Target, a bacterial XRE family transcriptional regulator: MSRPRIPVDTAKARALGETLREFRKELGLSQEEYAFRCGLDRTYVSGVERGVRNPTFQVICRFAATLDVNLESFFRQVDSRLDS

Starting nanobody, numbered sequentially along the chain: QVQLQESGGGLVQAGGSLRLSCTYSGQILDTYAFGWFRQAPGKERETVATILVKLGVTQYADAVKGRFTISRDNAKDTVYLEMNSLKPEDTAVYYCASGRGGGSLRKVLNWGQGTQVTVSS

Predicted structure:
Amino acid sequence: MSRPRIPVDTAKARALGETLREFRKELGLSQEEYAFRCGLDRTYVSGVERGVRNPTFQVICRFAATLDVNLESFFRQVDSRLDS
Amino acid sequence: QVQLQESGGGLVQAGGSLRLSCTYSGQILDTYAFGWFRQAPGKERETVATILVKLGVTQYADAVKGRFTISRDNAKDTVYLEMNSLKPEDTAVYYCASGRGGGSLRKVLNWGQGTQVTVSS
């Protein structure tokens, strides 16, 4: 039994992906290195960064943990990309 | 090879404010973050606040949120800790640090000498 899907909010998906990419680049990590540390494949990380994948909350938590950034700081950066 | 020098510590009454400064010099190529740590007598050194070098993202310990602000002035090669609404529990030696290990500065490469902050009731 499936629930109705909520449409993807492309603005939020892009803001999330840009945030992830900029944090990853701050640490000097390639998509491949970062995906390895997250236990994910590079194609998935690339898709999230481009805003074409909608990761679960648990995956977002893994992203933030691997960046060593708390969720408050991570989502503050997401919000900054939505307000401008 | 980053050298760190703290200043601005001292004695202040509860409710008061202090601004700590940390001047850094040397190569910062391997530095992803700066931070302030503190150590009270008989306690382990704990993270207070961190700031990422490029993105400027800040993070704070729960105990200091809303009262302390970390910032960096690139033109002066200085990291600041603005401390407001100080409590006796904030009494500690405060250390400036630089290093890596993500946004929480888990891998400290350099420490300053420390500056004493004492908050009287």

All structures and binding effects here are model predictions, and experiments might show something different.

## Round 1

When S to L at position 104 and L to N at position 105 were introduced into the starting binder's CDR3, predicted binding declined. Neither design could be placed reliably on the target, so contacts offered no explanation.

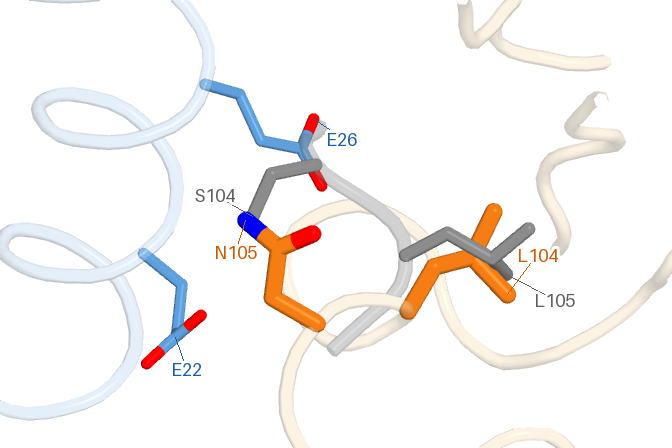
S to L at 104 and L to N at 105 near target E22 and E26, with the old binder laid onto the new pose, old side chains gray, new ones orange and target residues blue. Throughout, dashed lines are the polar contacts of just the one model drawn; the text goes by what most predictions agree on, which may be fewer bonds.

## Round 2

With T to L at position 58 in CDR2 and R to N at position 106 in CDR3, the binder was predicted to hold the target about as firmly. Its placement remained uncertain, and the starting design stayed the current lead.

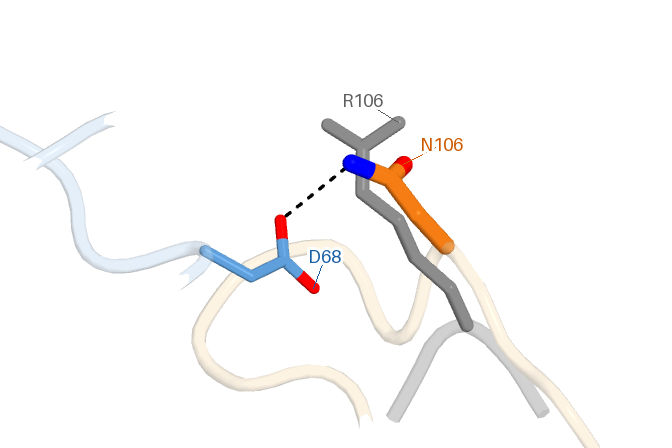
R to N at 106, with target D68.

## Round 3

The mutation L to P at position 105 gave a tighter predicted binder, which became the current lead. The nanobody now had a credible pose, although P105 made no lasting contact with the target. Proline restricts the backbone, so it may have helped by shaping CDR3.

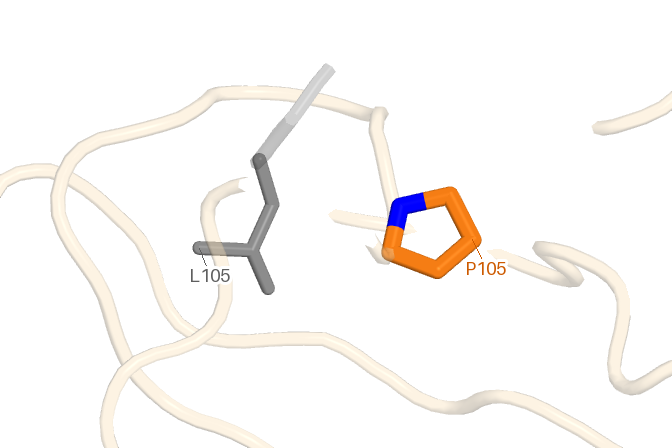
L to P at 105, with the old binder laid onto the new pose and no target residue close enough to draw.

## Round 4

When R to H at position 100 and S to N at position 104 entered CDR3, predicted binding held roughly steady, and neither was kept. R100 had hydrogen-bonded to the backbone of target L27, which the shorter histidine only grazed. N104 retained the serine's backbone hydrogen bond to target D68, a bond that needs no particular side chain.

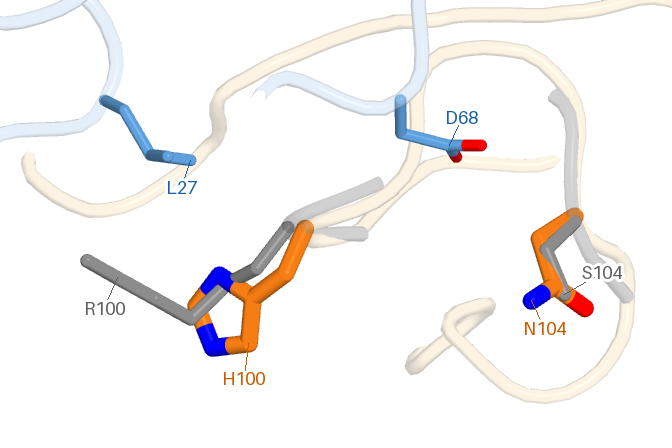
R to H at 100 and S to N at 104, with target L27 and D68.

## Round 5

With V to R at position 53 and L to M at position 55, both in CDR2, the binder was predicted to hold the target far more firmly. Both were carried forward.

Each position kept its backbone hydrogen bond to target E26. L55 had packed against target E22, F23 and E26, and the longer, more flexible methionine also reached Q77. R53 gained no contact, though its positive charge may suit this acidic patch. The gain could not be assigned to either mutation alone.

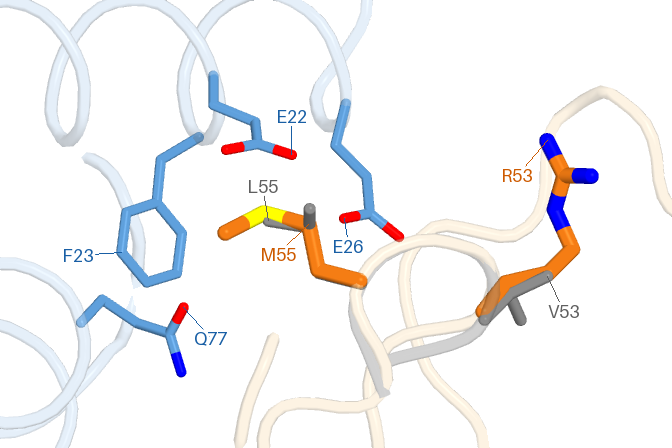
V to R at 53 and L to M at 55, with target E22, F23, E26 and Q77.

## Round 6

The pair G to L at position 102 and P to L at position 105 made a much looser predicted binder than the current lead. L102 kept the glycine's backbone hydrogen bond to target D68, and position 105 still had no stable contact, but binder S104 lost its backbone bond to D68. Replacing a flexible glycine and a rigid proline together may have disturbed the loop's shape.

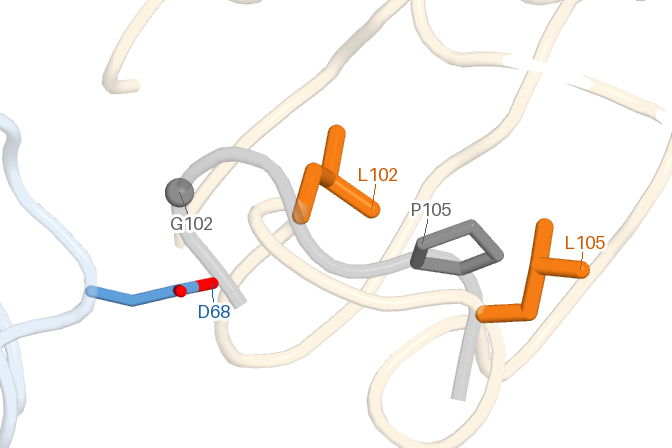
G to L at 102 and P to L at 105, with target D68.

## Round 7

When S to V at position 104 was introduced alone, predicted binding declined. Serine had hydrogen-bonded to target D68 through its backbone and hydroxyl, whereas valine, which has no hydroxyl, made no lasting contact. Binder G103 also lost its backbone bond to D68. A new salt bridge from binder K107 to D68 apparently did not compensate.

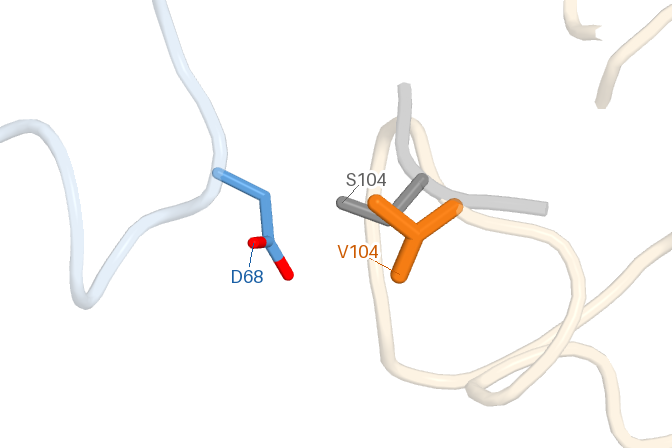
S to V at 104, with target D68.

## Round 8

With G to K at position 99 and S to V at position 104, the binder was predicted to hold the target more firmly, and it became the current lead. G99 had made no stable contact, but K99 formed a salt bridge with target D68. V104 gave up the serine's bonds to D68 and only brushed target R37.

CDR3 rearranged its contacts. Binder G102 and G103 released D68, and R100 released the backbone of target L27, which now hydrogen-bonded to the G102 backbone. Binder R106 came near the like-charged target R37, and Y32 in CDR1 packed against target L67. Since V104 alone had been unfavorable, the lysine was the likely source of the gain, giving D68 a charged partner.

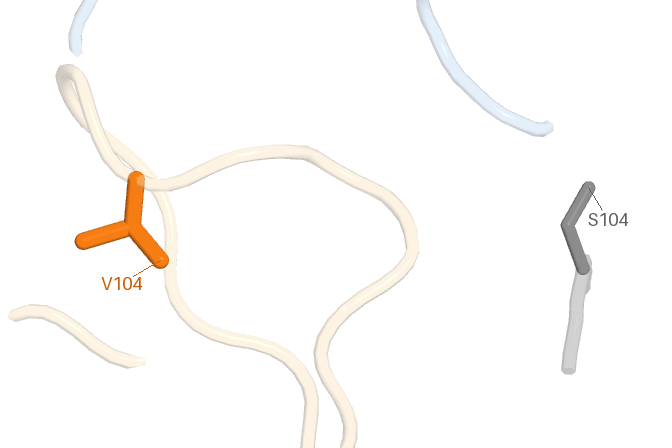
S to V at 104, with the old binder laid onto the new pose and no target residue close enough to draw.

## Round 9

Combining L to S at position 29 in CDR1 with P to L at position 105 gave a looser predicted binder than the current lead. Neither position made lasting contact before or after, suggesting an indirect effect. Binder G102 lost its backbone bond with target L27, and moving binder R106 away from target R37 was apparently not enough to offset this.

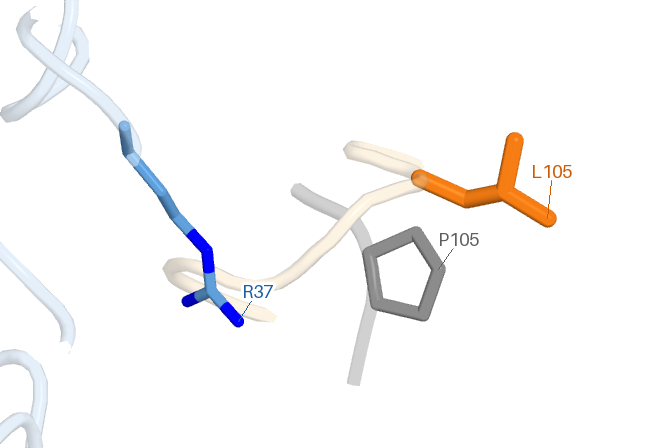
P to L at 105, with target R37.

## Round 10

When L to A at position 52 and G to D at position 101 were introduced, predicted binding fell sharply, and the pose became unreliable. In CDR2, L52 had packed against target F23 and E26, a space alanine is probably too small to fill. In CDR3, G101 had just grazed target L27, and aspartate added negative charge facing an already acidic surface. Either could have been responsible.

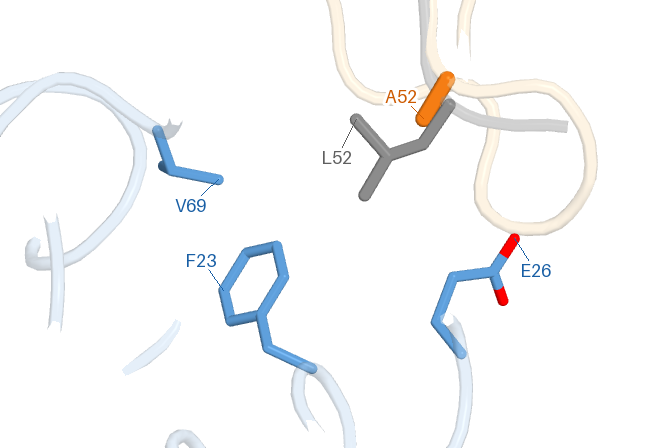
L to A at 52, with target F23, E26 and V69.

## Round 11

With K to R at position 54 and G to L at position 102, the binder was predicted to hold the target much less firmly. R54 kept the lysine's packing and backbone bond to target E26 and added a salt bridge to it. However, G102's backbone bonds to target L27 and R37 gave way to a glancing contact with L27, and binder Y32 came off target L67. These losses seemed to outweigh both the salt bridge and the separation of binder R106 from R37.

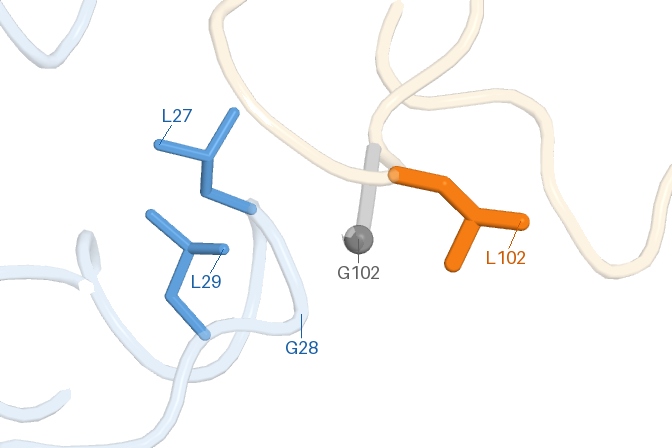
G to L at 102, with target L27, G28 and L29.

## Round 12

The mutations G to V at position 103 and P to S at position 105 produced a far looser predicted binder than the current lead. G103 had made a backbone hydrogen bond to target R37, whereas valine only skimmed target L29 and R37. S105, like the proline, had no stable contact, and binder Y32 lost its packing on target L67. Either the branched valine or the missing proline may have shifted the loop.

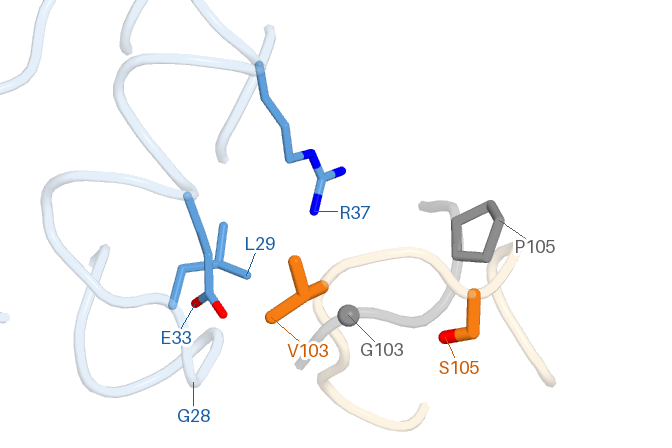
G to V at 103 and P to S at 105, with target G28, L29, E33 and R37.

## Round 13

When G to L at position 102 and P to L at position 105 were tried again, now alongside K99 and V104, predicted binding dropped steeply. L102 kept the backbone bond with target L27 but lost the one to R37, which L105 only brushed. Binder Y32 no longer packed on target L67. The added hydrophobic bulk thus brought no firm packing in return.

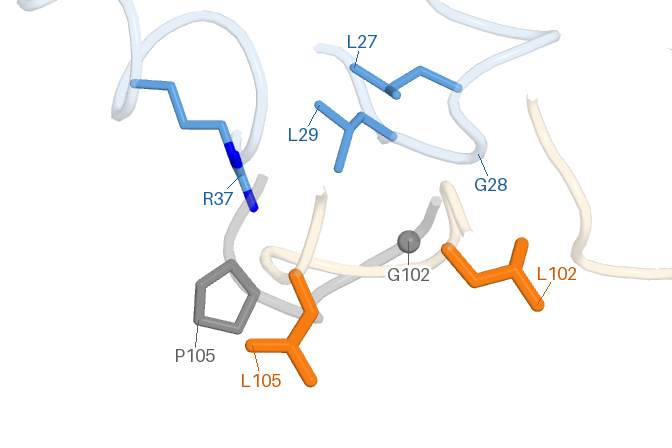
G to L at 102 and P to L at 105, with target L27, G28, L29 and R37.

## Round 14

With G to P at position 56 and R to S at position 106, the binder was predicted to hold the target less firmly. Unlike the glycine, P56 made a backbone hydrogen bond to target Q77. Serine removed R106's likely repulsion with target R37, but also its salt bridge with D68 and its hydrogen bond to the T66 backbone.

Elsewhere, binder Y32 came off target L67, and binder L52 and R53 lost contact with target E26. The damage spanned all three loops and could have started from either mutation.

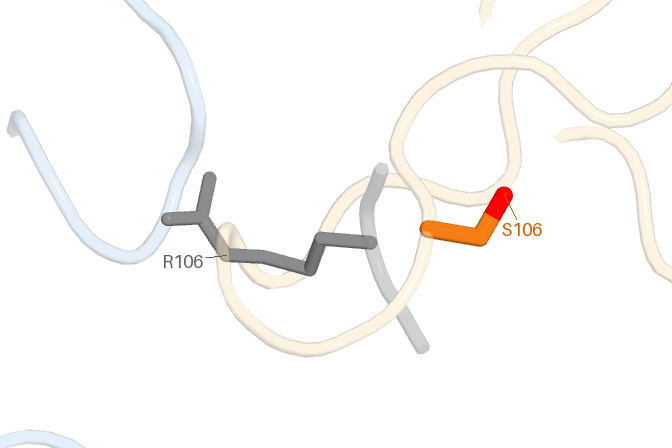
R to S at 106, with the old binder laid onto the new pose and no target residue close enough to draw.

## Round 15

The pair G to S at position 102 and V to Y at position 104 gave a looser predicted binder than the current lead. S102 lost the glycine's backbone bonds to target L27 and R37, and only lightly touched those residues and target L29. Y104 grazed R37 just as valine had. The contacts pointed to position 102, where even a small side chain may be hard to accommodate.

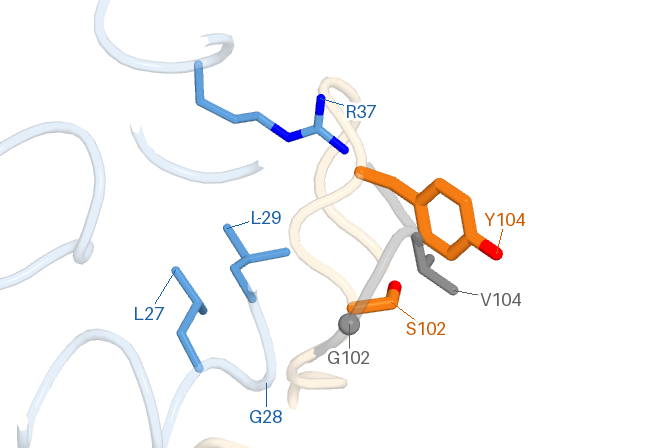
G to S at 102 and V to Y at 104, with target L27, G28, L29 and R37.

## Round 16

When M to I at position 55 and R to S at position 106 were introduced, predicted binding declined sharply. The shorter, branched isoleucine still packed against target E22 and F23, but lost the methionine's contacts with E26 and Q77, including the backbone bond to E26. S106 packed against and hydrogen-bonded to target D68, but did not replace the arginine's salt bridge or its bond to the target T66 backbone. Binder Y32 also left target L67. Both acidic anchors, E26 and D68, were probably held less well.

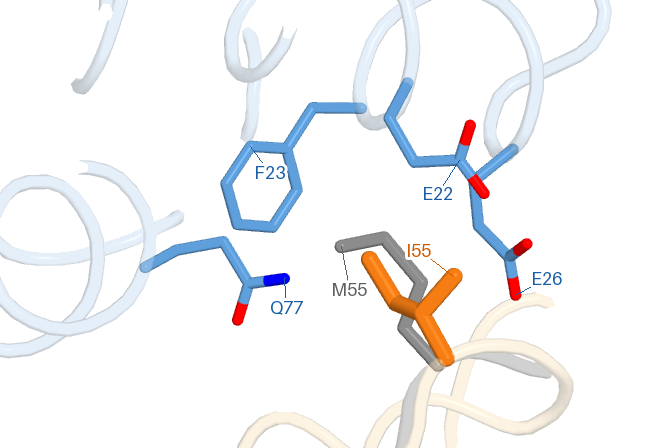
M to I at 55, with target E22, F23, E26 and Q77.

## Round 17

With R to F at position 53 and M to L at position 55, the binder was predicted to hold the target less firmly. Both positions kept their backbone bonds to target E26, but leucine no longer reached target Q77, and phenylalanine removed a positive charge without adding packing. This agreed with round 5, again without separating the two positions.

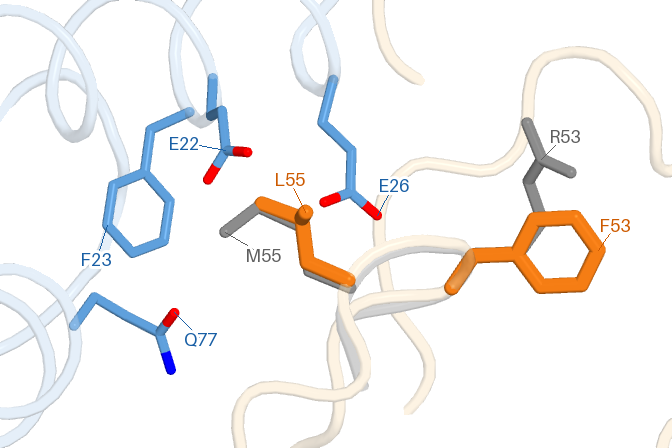
R to F at 53 and M to L at 55, with target E22, F23, E26 and Q77.

## Round 18

On its own, G to L at position 102 made a far looser predicted binder than the current lead. The backbone bond with target L27 survived, but the one to target R37 went, along with binder Y32's packing on target L67. Binder R106 moved away from R37 without rescuing the design. Leucine here was therefore enough for a large predicted loss, and could account for rounds 11 and 13. Glycine probably lets the loop turn close against the target.

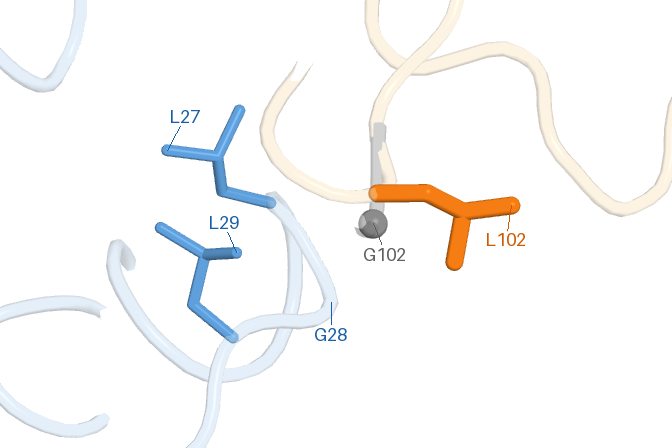
G to L at 102, with target L27, G28 and L29.

## Round 19

When G to P at position 103 and V to P at position 104 were introduced, predicted binding stayed about level, and the current lead was retained. P103 traded the glycine's backbone bond to target R37 for packing against target L29 and E33. P104 brushed R37 as valine had, and binder R106 moved clear of R37's like charge. These changes may have balanced out, so glycine did not seem essential at 103.

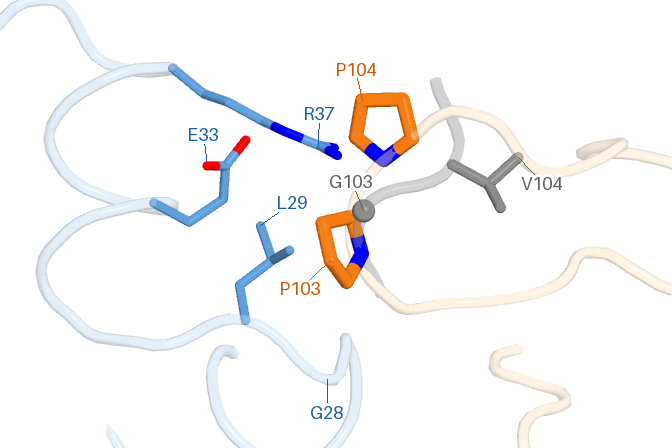
G to P at 103 and V to P at 104, with target G28, L29, E33 and R37.

## The final design

The best design came from round 8 and carried V to R at position 53, L to M at 55, G to K at 99, S to V at 104 and L to P at 105. It was predicted to bind far better than the start, with moderate confidence in its interface.

Final sequence: QVQLQESGGGLVQAGGSLRLSCTYSGQILDTYAFGWFRQAPGKERETVATILRKMGVTQYADAVKGRFTISRDNAKDTVYLEMNSLKPEDTAVYYCASKRGGGVPRKVLNWGQGTQVTVSS

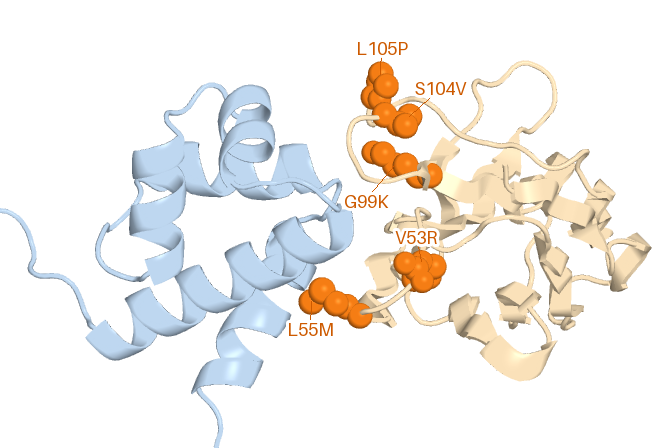
The whole final complex, with the target pale blue, the binder pale orange and the side chains that differ from the start as orange spheres.

## What the target wants

The predictions favored a CDR2 that gripped the target helix bearing E22, F23 and E26. Binder positions 53 to 55 offered backbone hydrogen bonds to E26, while L52 and a long, flexible M55 packed against F23, with the methionine also reaching Q77. R53 and M55 were favored as a pair. Binder V57, T58, Q59 and framework K65 extended the interface over target D68 to Q77 through packing, hydrogen bonds and a salt bridge to E72, though their contributions were never isolated.

In CDR3, the predictions favored long, positive side chains at 99 and 106 to pair with target D68, glycine at 102 to bring the backbone against target L27 and R37, and proline at 105, apparently for loop shape. Positions 103 and 104 tolerated a pair of prolines. In CDR1, the aromatic Y32 packed against target E26, L27 and L67, and every design that lost its packing on L67 had weaker predicted binding.

The clearest change to avoid was leucine at 102. Removing P105 or R106, shortening L52 or M55, and adding an acid at 101 were also disfavored, although on the lead designs these were tried only alongside other mutations.